The target was the branched-chain amino acid ABC transporter from Neisseria, possibly just one domain of it.

Target sequence: MNDMNDDYQTALKQLDELMVHFRSKGKASCEIAEQEDMLLIRLDTLKYLLKPTDTKAINDIRNYYNKHINHAESD

Starting nanobody, numbered sequentially along the chain: QVQLVESGGGVVQAGGSLRLSCAASGSTSSILIMAWYRQAPGNVRRLVAAIMISNGPKNYEDSVRGRFTISRDNAENTVSLQMNSLKPEDTAIYYCNVLWSDDADPSLYFSWGQGTQVTVSS

Modelled complex:
Amino acid sequence: MNDMNDDYQTALKQLDELMVHFRSKGKASCEIAEQEDMLLIRLDTLKYLLKPTDTKAINDIRNYYNKHINHAESD
Amino acid sequence: QVQLVESGGGVVQAGGSLRLSCAASGSTSSILIMAWYRQAPGNVRRLVAAIMISNGPKNYEDSVRGRFTISRDNAENTVSLQMNSLKPEDTAIYYCNVLWSDDADPSLYFSWGQGTQVTVSS
């Protein structure tokens, strides 16, 4: 089994970076702004609930992070 | 897609209790966190409670902490909100939704059900 504490700490940092990323995005409309505010609440709630043993969630966070932040390799 | 149906709302006296249920169907195996939200008249929808589906940690809005309990019944594929010591300020339409899922589909996260009305009279 992999060291879950290192993966956990990485996931917490990825959630922080995701929240900064989405907070910095421009808003096109009031409806879109509400959905983006909900996303920030969802990311913050996930960070609060996440434990080192939540390996599925940690993997999901990494995949989401790579899709939205670390996608520079796909260009 | 996940379809969500809320039930259990009603009219209750202050100090009373209600138990809300959220039935989820469809592609539910990817769901990691479920949540209850509420929207009072003239206000935005706000998070009330969230639960990690693996029977893990729970989180509550400060105003309901100690009075509300979120839980999951794996046998019935439902998430419930037990609301005790109800106050008039708990009056709202209550909604459940997926808070986090591994497919990260925005339309899944933002597709709200009709909700269930809770009215607390003094």

All structures and binding effects described here were predicted by computation, not measured.

In the S107D variant, predicted recognition of the target was better. Ser107, in the binder's CDR3, had made no lasting contact, whereas aspartate lay against target Tyr64 and hydrogen-bonded to it. A carboxylate is a good acceptor for a tyrosine hydroxyl, which probably explained the gain. This variant became the working design.

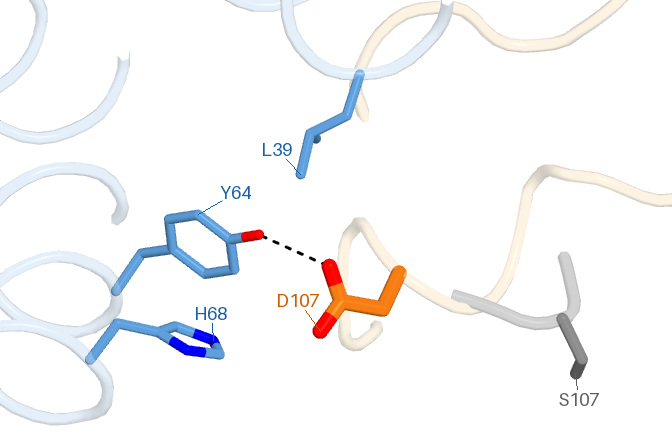
S107D near target Leu39, Tyr64 and His68, with the old side chain gray, the new one orange and target residues blue. Only one of the repeated predictions is pictured each time, with dashes for its possible hydrogen bonds; the text follows the consensus of the predictions, so the two can differ.

L99F rendered the binder far less potent in the prediction. Leu99 of CDR3 had nestled against target Arg42 and Thr45, with a backbone hydrogen bond to Arg42. Phenylalanine gave no reliable pose, perhaps because its rigid ring fitted poorly against this helix, and it was dropped.

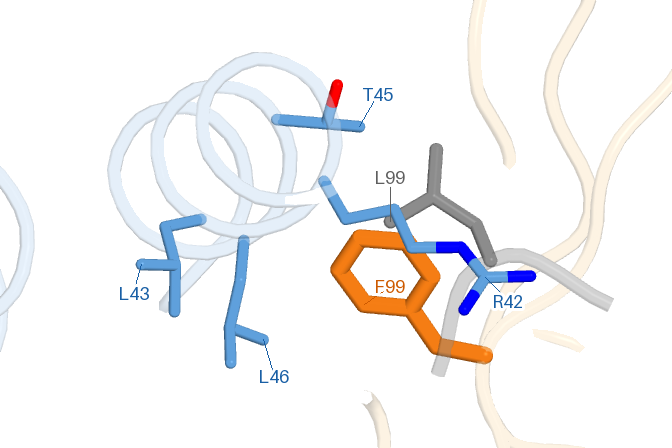
L99F with target Arg42, Leu43, Thr45 and Leu46.

The binder bearing A50S, L99R and D107Y was predicted to fall far short of the working design. Ala50 in CDR2 had only grazed target Thr45 and Leu49. The other mutations put a positive charge where Leu99 had met target Arg42 and removed the carboxylate that bonded to target Tyr64. Either could have hurt, but the variant could not be placed reliably and no single cause was isolated.

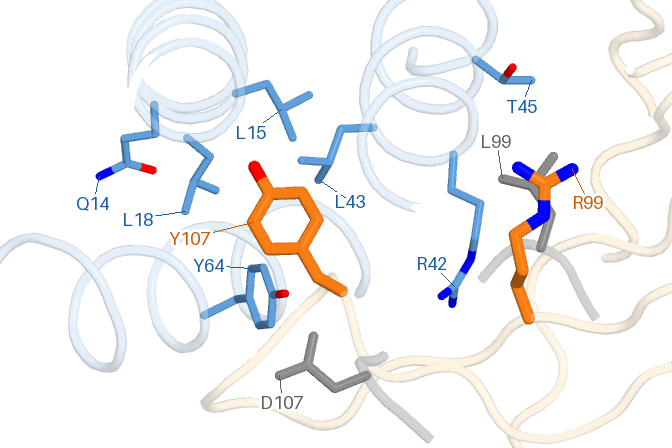
L99R and D107Y laid onto the earlier pose, with target Arg42, Thr45 and Tyr64.

With F110D, modelled recognition was essentially intact. Phe110 of CDR3 had brushed target Gln35 and Arg42, and aspartate formed a salt bridge with that arginine. Binder Tyr109 also engaged Arg42, but Leu99 lost its backbone hydrogen bond to it. The gains and the loss may have cancelled, and the working design stayed as it was.

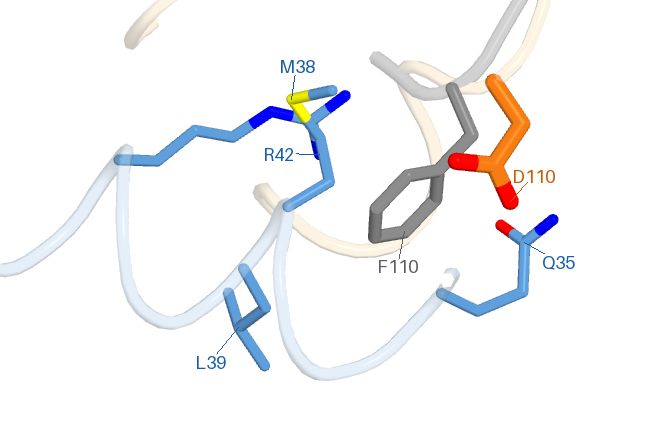
F110D with target Gln35, Met38, Leu39 and Arg42.

F110Y, at the same position, made the binder more potent in the model and was kept. Tyrosine gave up phenylalanine's faint contacts and made no steady ones, although its neighbor Tyr109 settled against target Gln35. The contacts did not clearly explain the improvement.

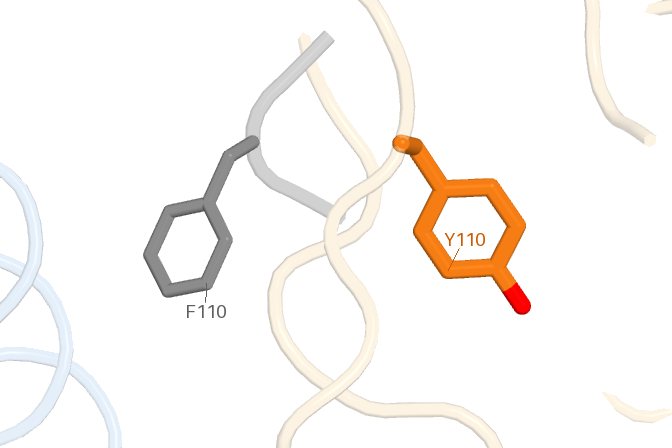
F110Y, with no target residue close enough to be drawn.

The binder carrying S101Y underperformed the working design in the prediction. Ser101 in CDR3 had just reached target Asp60, while tyrosine rested on both Asp60 and Tyr64. Binder Tyr110 gained contact with target Arg42, but framework Leu47 left target Ile41 and Tyr109 left target Gln35. The ring's new contacts seemed to come at a cost elsewhere, and this step was not kept.

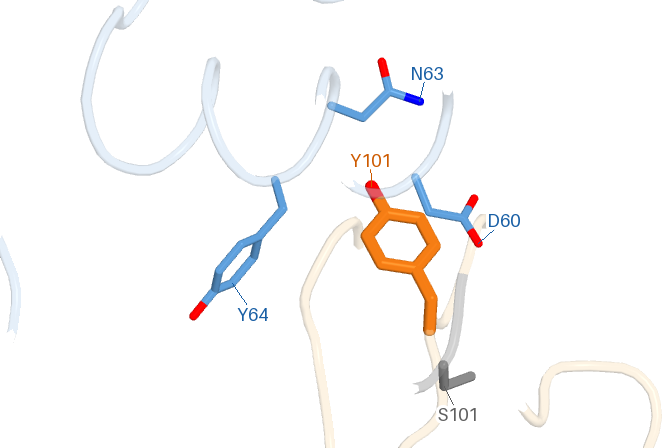
S101Y with target Asp60, Asn63 and Tyr64.

In the N55S variant, computed recognition was about the same. Asn55 of CDR2 had skimmed target loop residues Lys51 and Asp54. Serine hydrogen-bonded to Asp54, and binder Leu32 closed onto target Ala57. An exposed hydrogen bond competes with water, which might explain why the variant did not displace the working design.

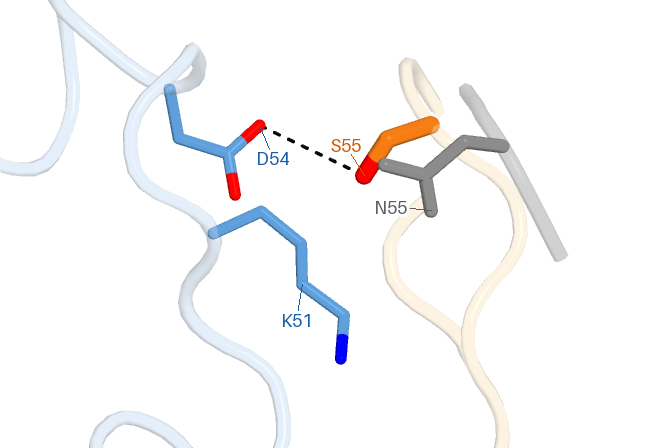
N55S with target Lys51 and Asp54.

Together, L32E, L99N and D102G rendered the binder much less potent in the prediction. In CDR1, Leu32 had lightly touched target Leu46 and Ala57; glutamate formed a salt bridge with target Lys56 but sat near the like-charged Asp60. Asn99 still lay against target Arg42 and Thr45, without the backbone hydrogen bond. Glycine removed the binder's Asp102 charge near Asp60, along with most of its contact with Lys56. Binder Asp107 also lost its packing on target Tyr64, its salt bridge to Lys67 and its hydrogen bond to His68. The damage could not be assigned to one mutation.

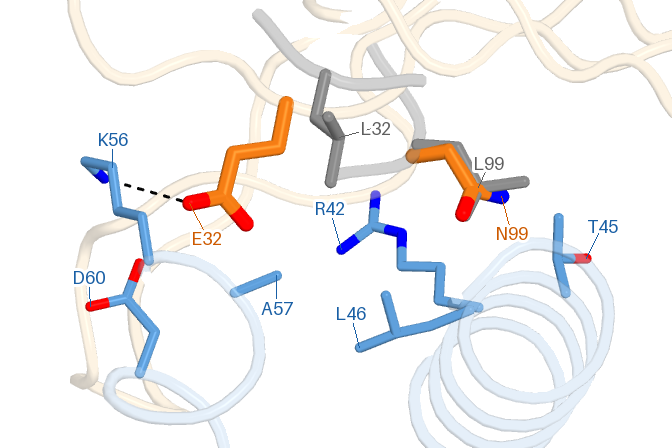
L99N and L32E with target Arg42, Thr45, Lys56, Ala57 and Asp60.

The binder bearing I33V, N55S and S101Y was predicted to outperform the working design, and replaced it. Ile33 in CDR1 had pressed against target Leu46 and Leu49, which the shorter valine only grazed. Ser55 again bonded to target Asp54, while Tyr101 this time merely brushed Asp60. Binder Leu32 gained contact with target Lys56 and Ala57, and Met52 with target Leu50. Alone, N55S had been neutral and S101Y unfavorable. Valine may have let the loops settle differently, but it was never tested by itself, so the credit belonged to the combination.

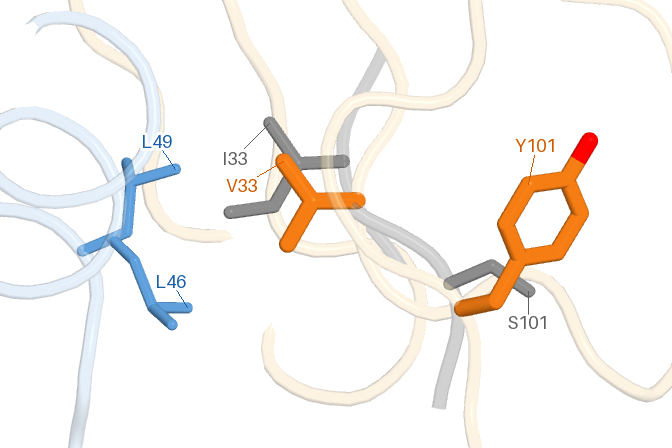
I33V and S101Y with target Leu46 and Leu49.

With I53A, P106G and L108F, predicted recognition was far poorer. Position 53 in CDR2 made no stable contact before or after. In CDR3, Pro106 had rested on target Tyr64 and made a backbone hydrogen bond to Arg42, whereas glycine only skimmed Tyr64 and Lys67. Phenylalanine, replacing the unengaged Leu108, reached target Asp60, Ile61 and Tyr64. Meanwhile, binder Leu47 left target Ile41 and Thr45, and Leu32 left Lys56. The new ring apparently could not offset these losses.

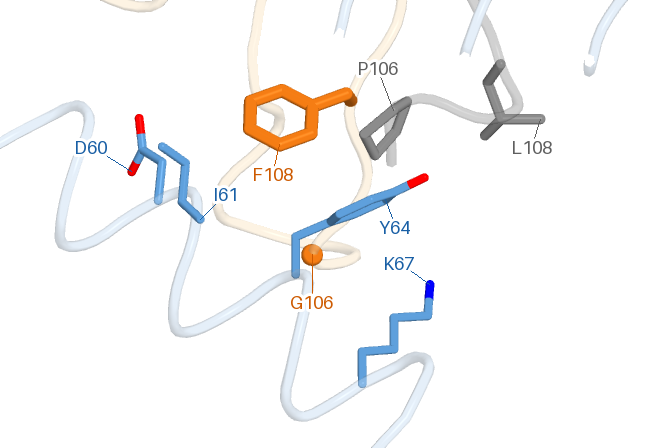
L108F and P106G with target Asp60, Ile61, Tyr64 and Lys67.

L32Q left the binder less potent in the model. Glutamine lay against target Lys56 and Ala57, just as leucine had. Binder Asp102 gained a salt bridge to Lys56, but other CDR3 contacts went: Asp103 with target Asp60, Asp107 with Lys67, and Tyr109 with Arg42. A polar amide may have suited alanine's methyl group and lysine's aliphatic stem less well, so leucine stayed.

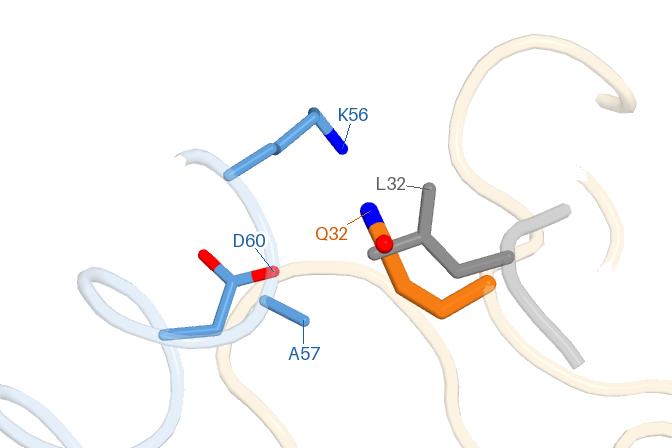
L32Q with target Lys56, Ala57 and Asp60.

The binder carrying L108F alone was also predicted to trail the working design. Where leucine had made no steady contact, the ring met target Leu46, Asp60, Ile61 and Tyr64. However, the pose shifted, and despite some new contacts, binder Leu32, Leu47 and Met52 lost target Lys56, Thr45 and Leu50, respectively. Making room for the ring seemed to pull the binder from a better position.

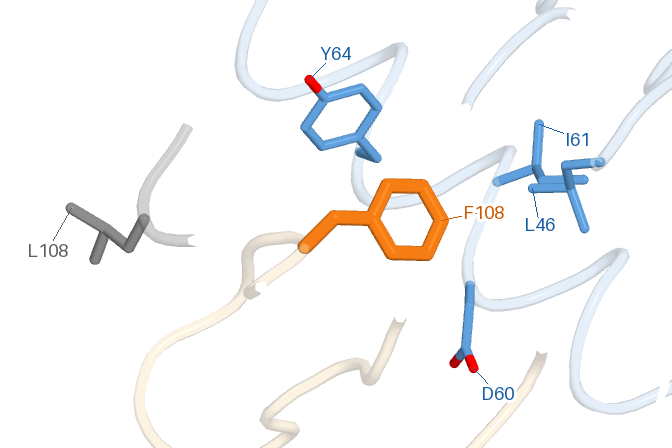
L108F with target Leu46, Asp60, Ile61 and Tyr64.

In the variant combining L99N, Y101E and P106I, computed recognition was much poorer. Asn99 hydrogen-bonded to the backbone of target Arg42 but lost leucine's contact with Thr45. Glu101 lacked even tyrosine's light touch on target Asp60, and Ile106 kept none of proline's contacts with Arg42 and Tyr64. Binder Leu32, Leu47 and Pro57 also lost contacts, suggesting a broad disturbance that could not be traced to one mutation.

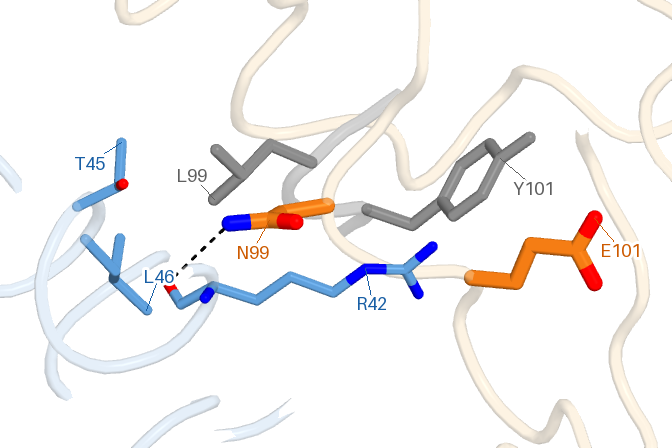
L99N and Y101E with target Arg42, Thr45 and Leu46.

L99F, retried on the newer working design, again rendered the binder far less potent in the prediction. This time the ring could be seen against target Arg42 and Thr45, but leucine's backbone hydrogen bond was gone. Binder Asp103 also lost its backbone bond to target Asp60, and Asp105 its salt bridge to Lys67. The extra bulk plausibly pushed CDR3 out of place.

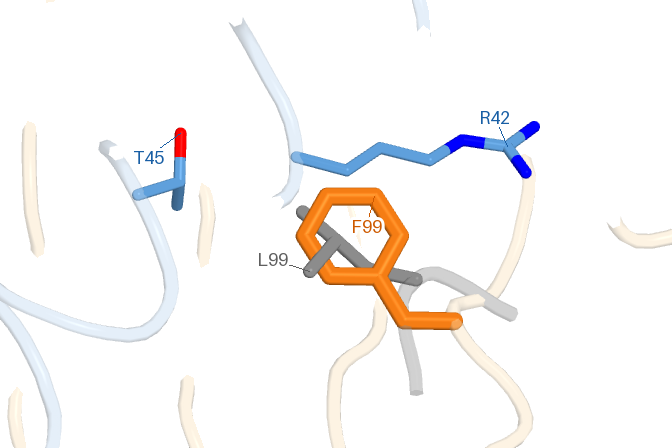
L99F with target Arg42 and Thr45.

The binder bearing L32D, Y101K and D103Y was predicted to perform far below the working design. These mutations replaced the leucine lying on target Lys56 and Ala57, the tyrosine brushing Asp60, and the aspartate whose backbone bonded to Asp60. Although the last two made the binder less negative near that acid, no dependable pose emerged, leaving the cause unresolved.

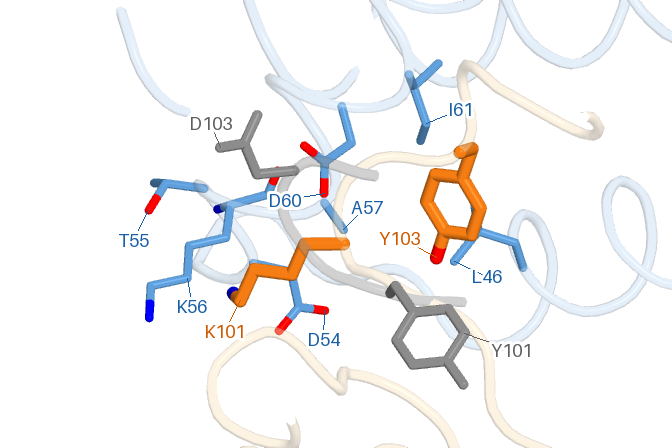
D103Y and Y101K laid onto the earlier pose, with target Lys56, Ala57 and Asp60.

With L32T, modelled recognition was poorer. The shorter threonine lost leucine's contact with target Lys56 and scarcely reached Ala57. As with glutamine, binder Trp100 gained contact with target Tyr64 while Asp107 lost its salt bridge to Lys67. Both results suggested that position 32 needed reach as well as nonpolar character.

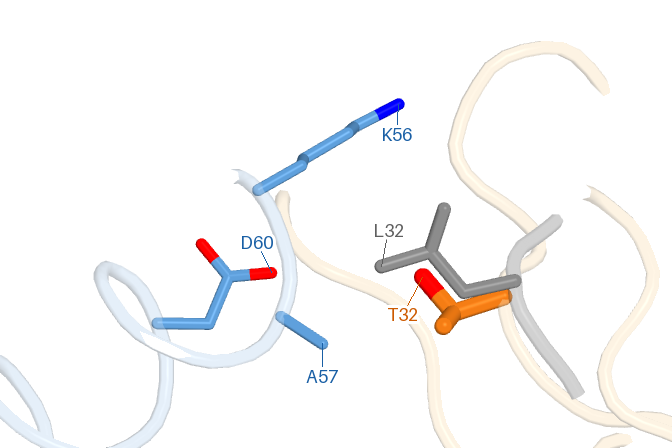
L32T with target Lys56, Ala57 and Asp60.

D105T lowered the binder's predicted potency. Asp105 in CDR3 had formed a salt bridge with target Lys67, whereas threonine offered only a backbone hydrogen bond. Binder Pro106 also bonded to Lys67, but Leu99 lost its backbone bond to target Arg42, and Leu32 and Met52 left Lys56 and Leu50. The charge pair had probably helped hold the loop in place.

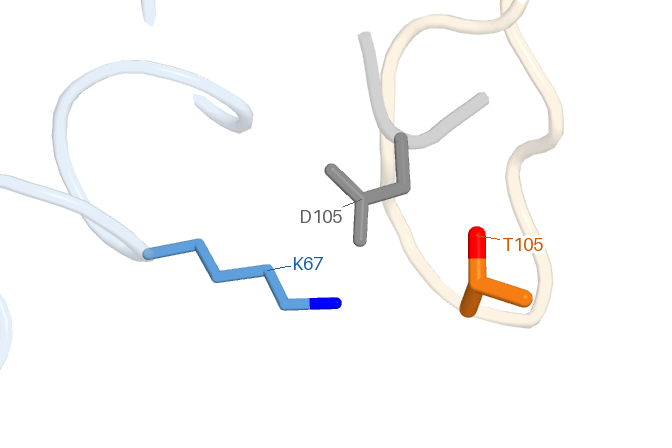
D105T with target Lys67.

The binder carrying P106G alone underperformed the working design in the model. Glycine lost proline's seat on target Tyr64 and its backbone bond to Arg42, only grazing Tyr64 and Lys67. The pose moved, and framework Tyr37 and Leu47 came away from target Met38 and Ile41. Proline restricts the backbone and glycine frees it, so the ring had probably shaped CDR3 as well as supplying contact.

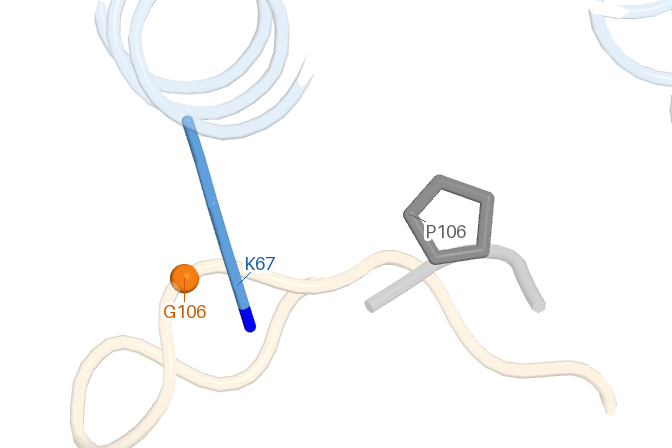
P106G with target Lys67.

The best design overall carried I33V, N55S, S101Y, S107D and F110Y. It was predicted to bind far better than the starting nanobody, with moderate confidence in the modelled interface.

Final sequence: QVQLVESGGGVVQAGGSLRLSCAASGSTSSILVMAWYRQAPGNVRRLVAAIMISSGPKNYEDSVRGRFTISRDNAENTVSLQMNSLKPEDTAIYYCNVLWYDDADPDLYYSWGQGTQVTVSS

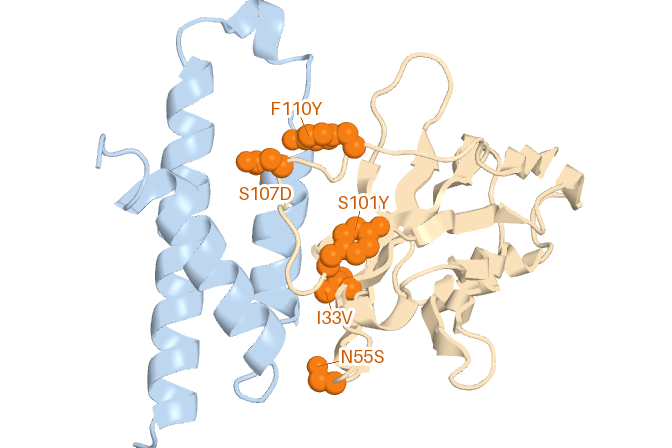
The final complex, with the target pale blue, the binder pale orange and side chains that differ from the start as orange spheres.

The predictions favored a binder anchored through CDR3, with leucine at 99 against target Arg42 and Thr45, and a rigid proline at 106 against target Tyr64. They favored aspartates at 105 and 107, both pairing with target Lys67, and the latter also bonding to Tyr64 and His68. In CDR1, nonpolar Leu32 suited target Lys56 and Ala57 better than glutamine or threonine did.

Other contacts persisted without being tested directly. Binder Trp100 covered target Leu43 and Leu46, framework Tyr37 and Trp112 met Met38, and Leu47 met Ile41 and Thr45. In CDR2, Met52, Pro57 and Asn59 lay along the target from Tyr48 to Lys51. Tyrosine was preferred at 110 for unclear reasons, while Val33, Ser55 and Tyr101 showed a benefit only as a set.

The predictions argued against phenylalanine at 99 or 108, glycine at 106, polar residues at 32 and loss of the charge at 105. A new salt bridge or a larger contact patch was no assurance of better predicted binding when established contacts were lost elsewhere.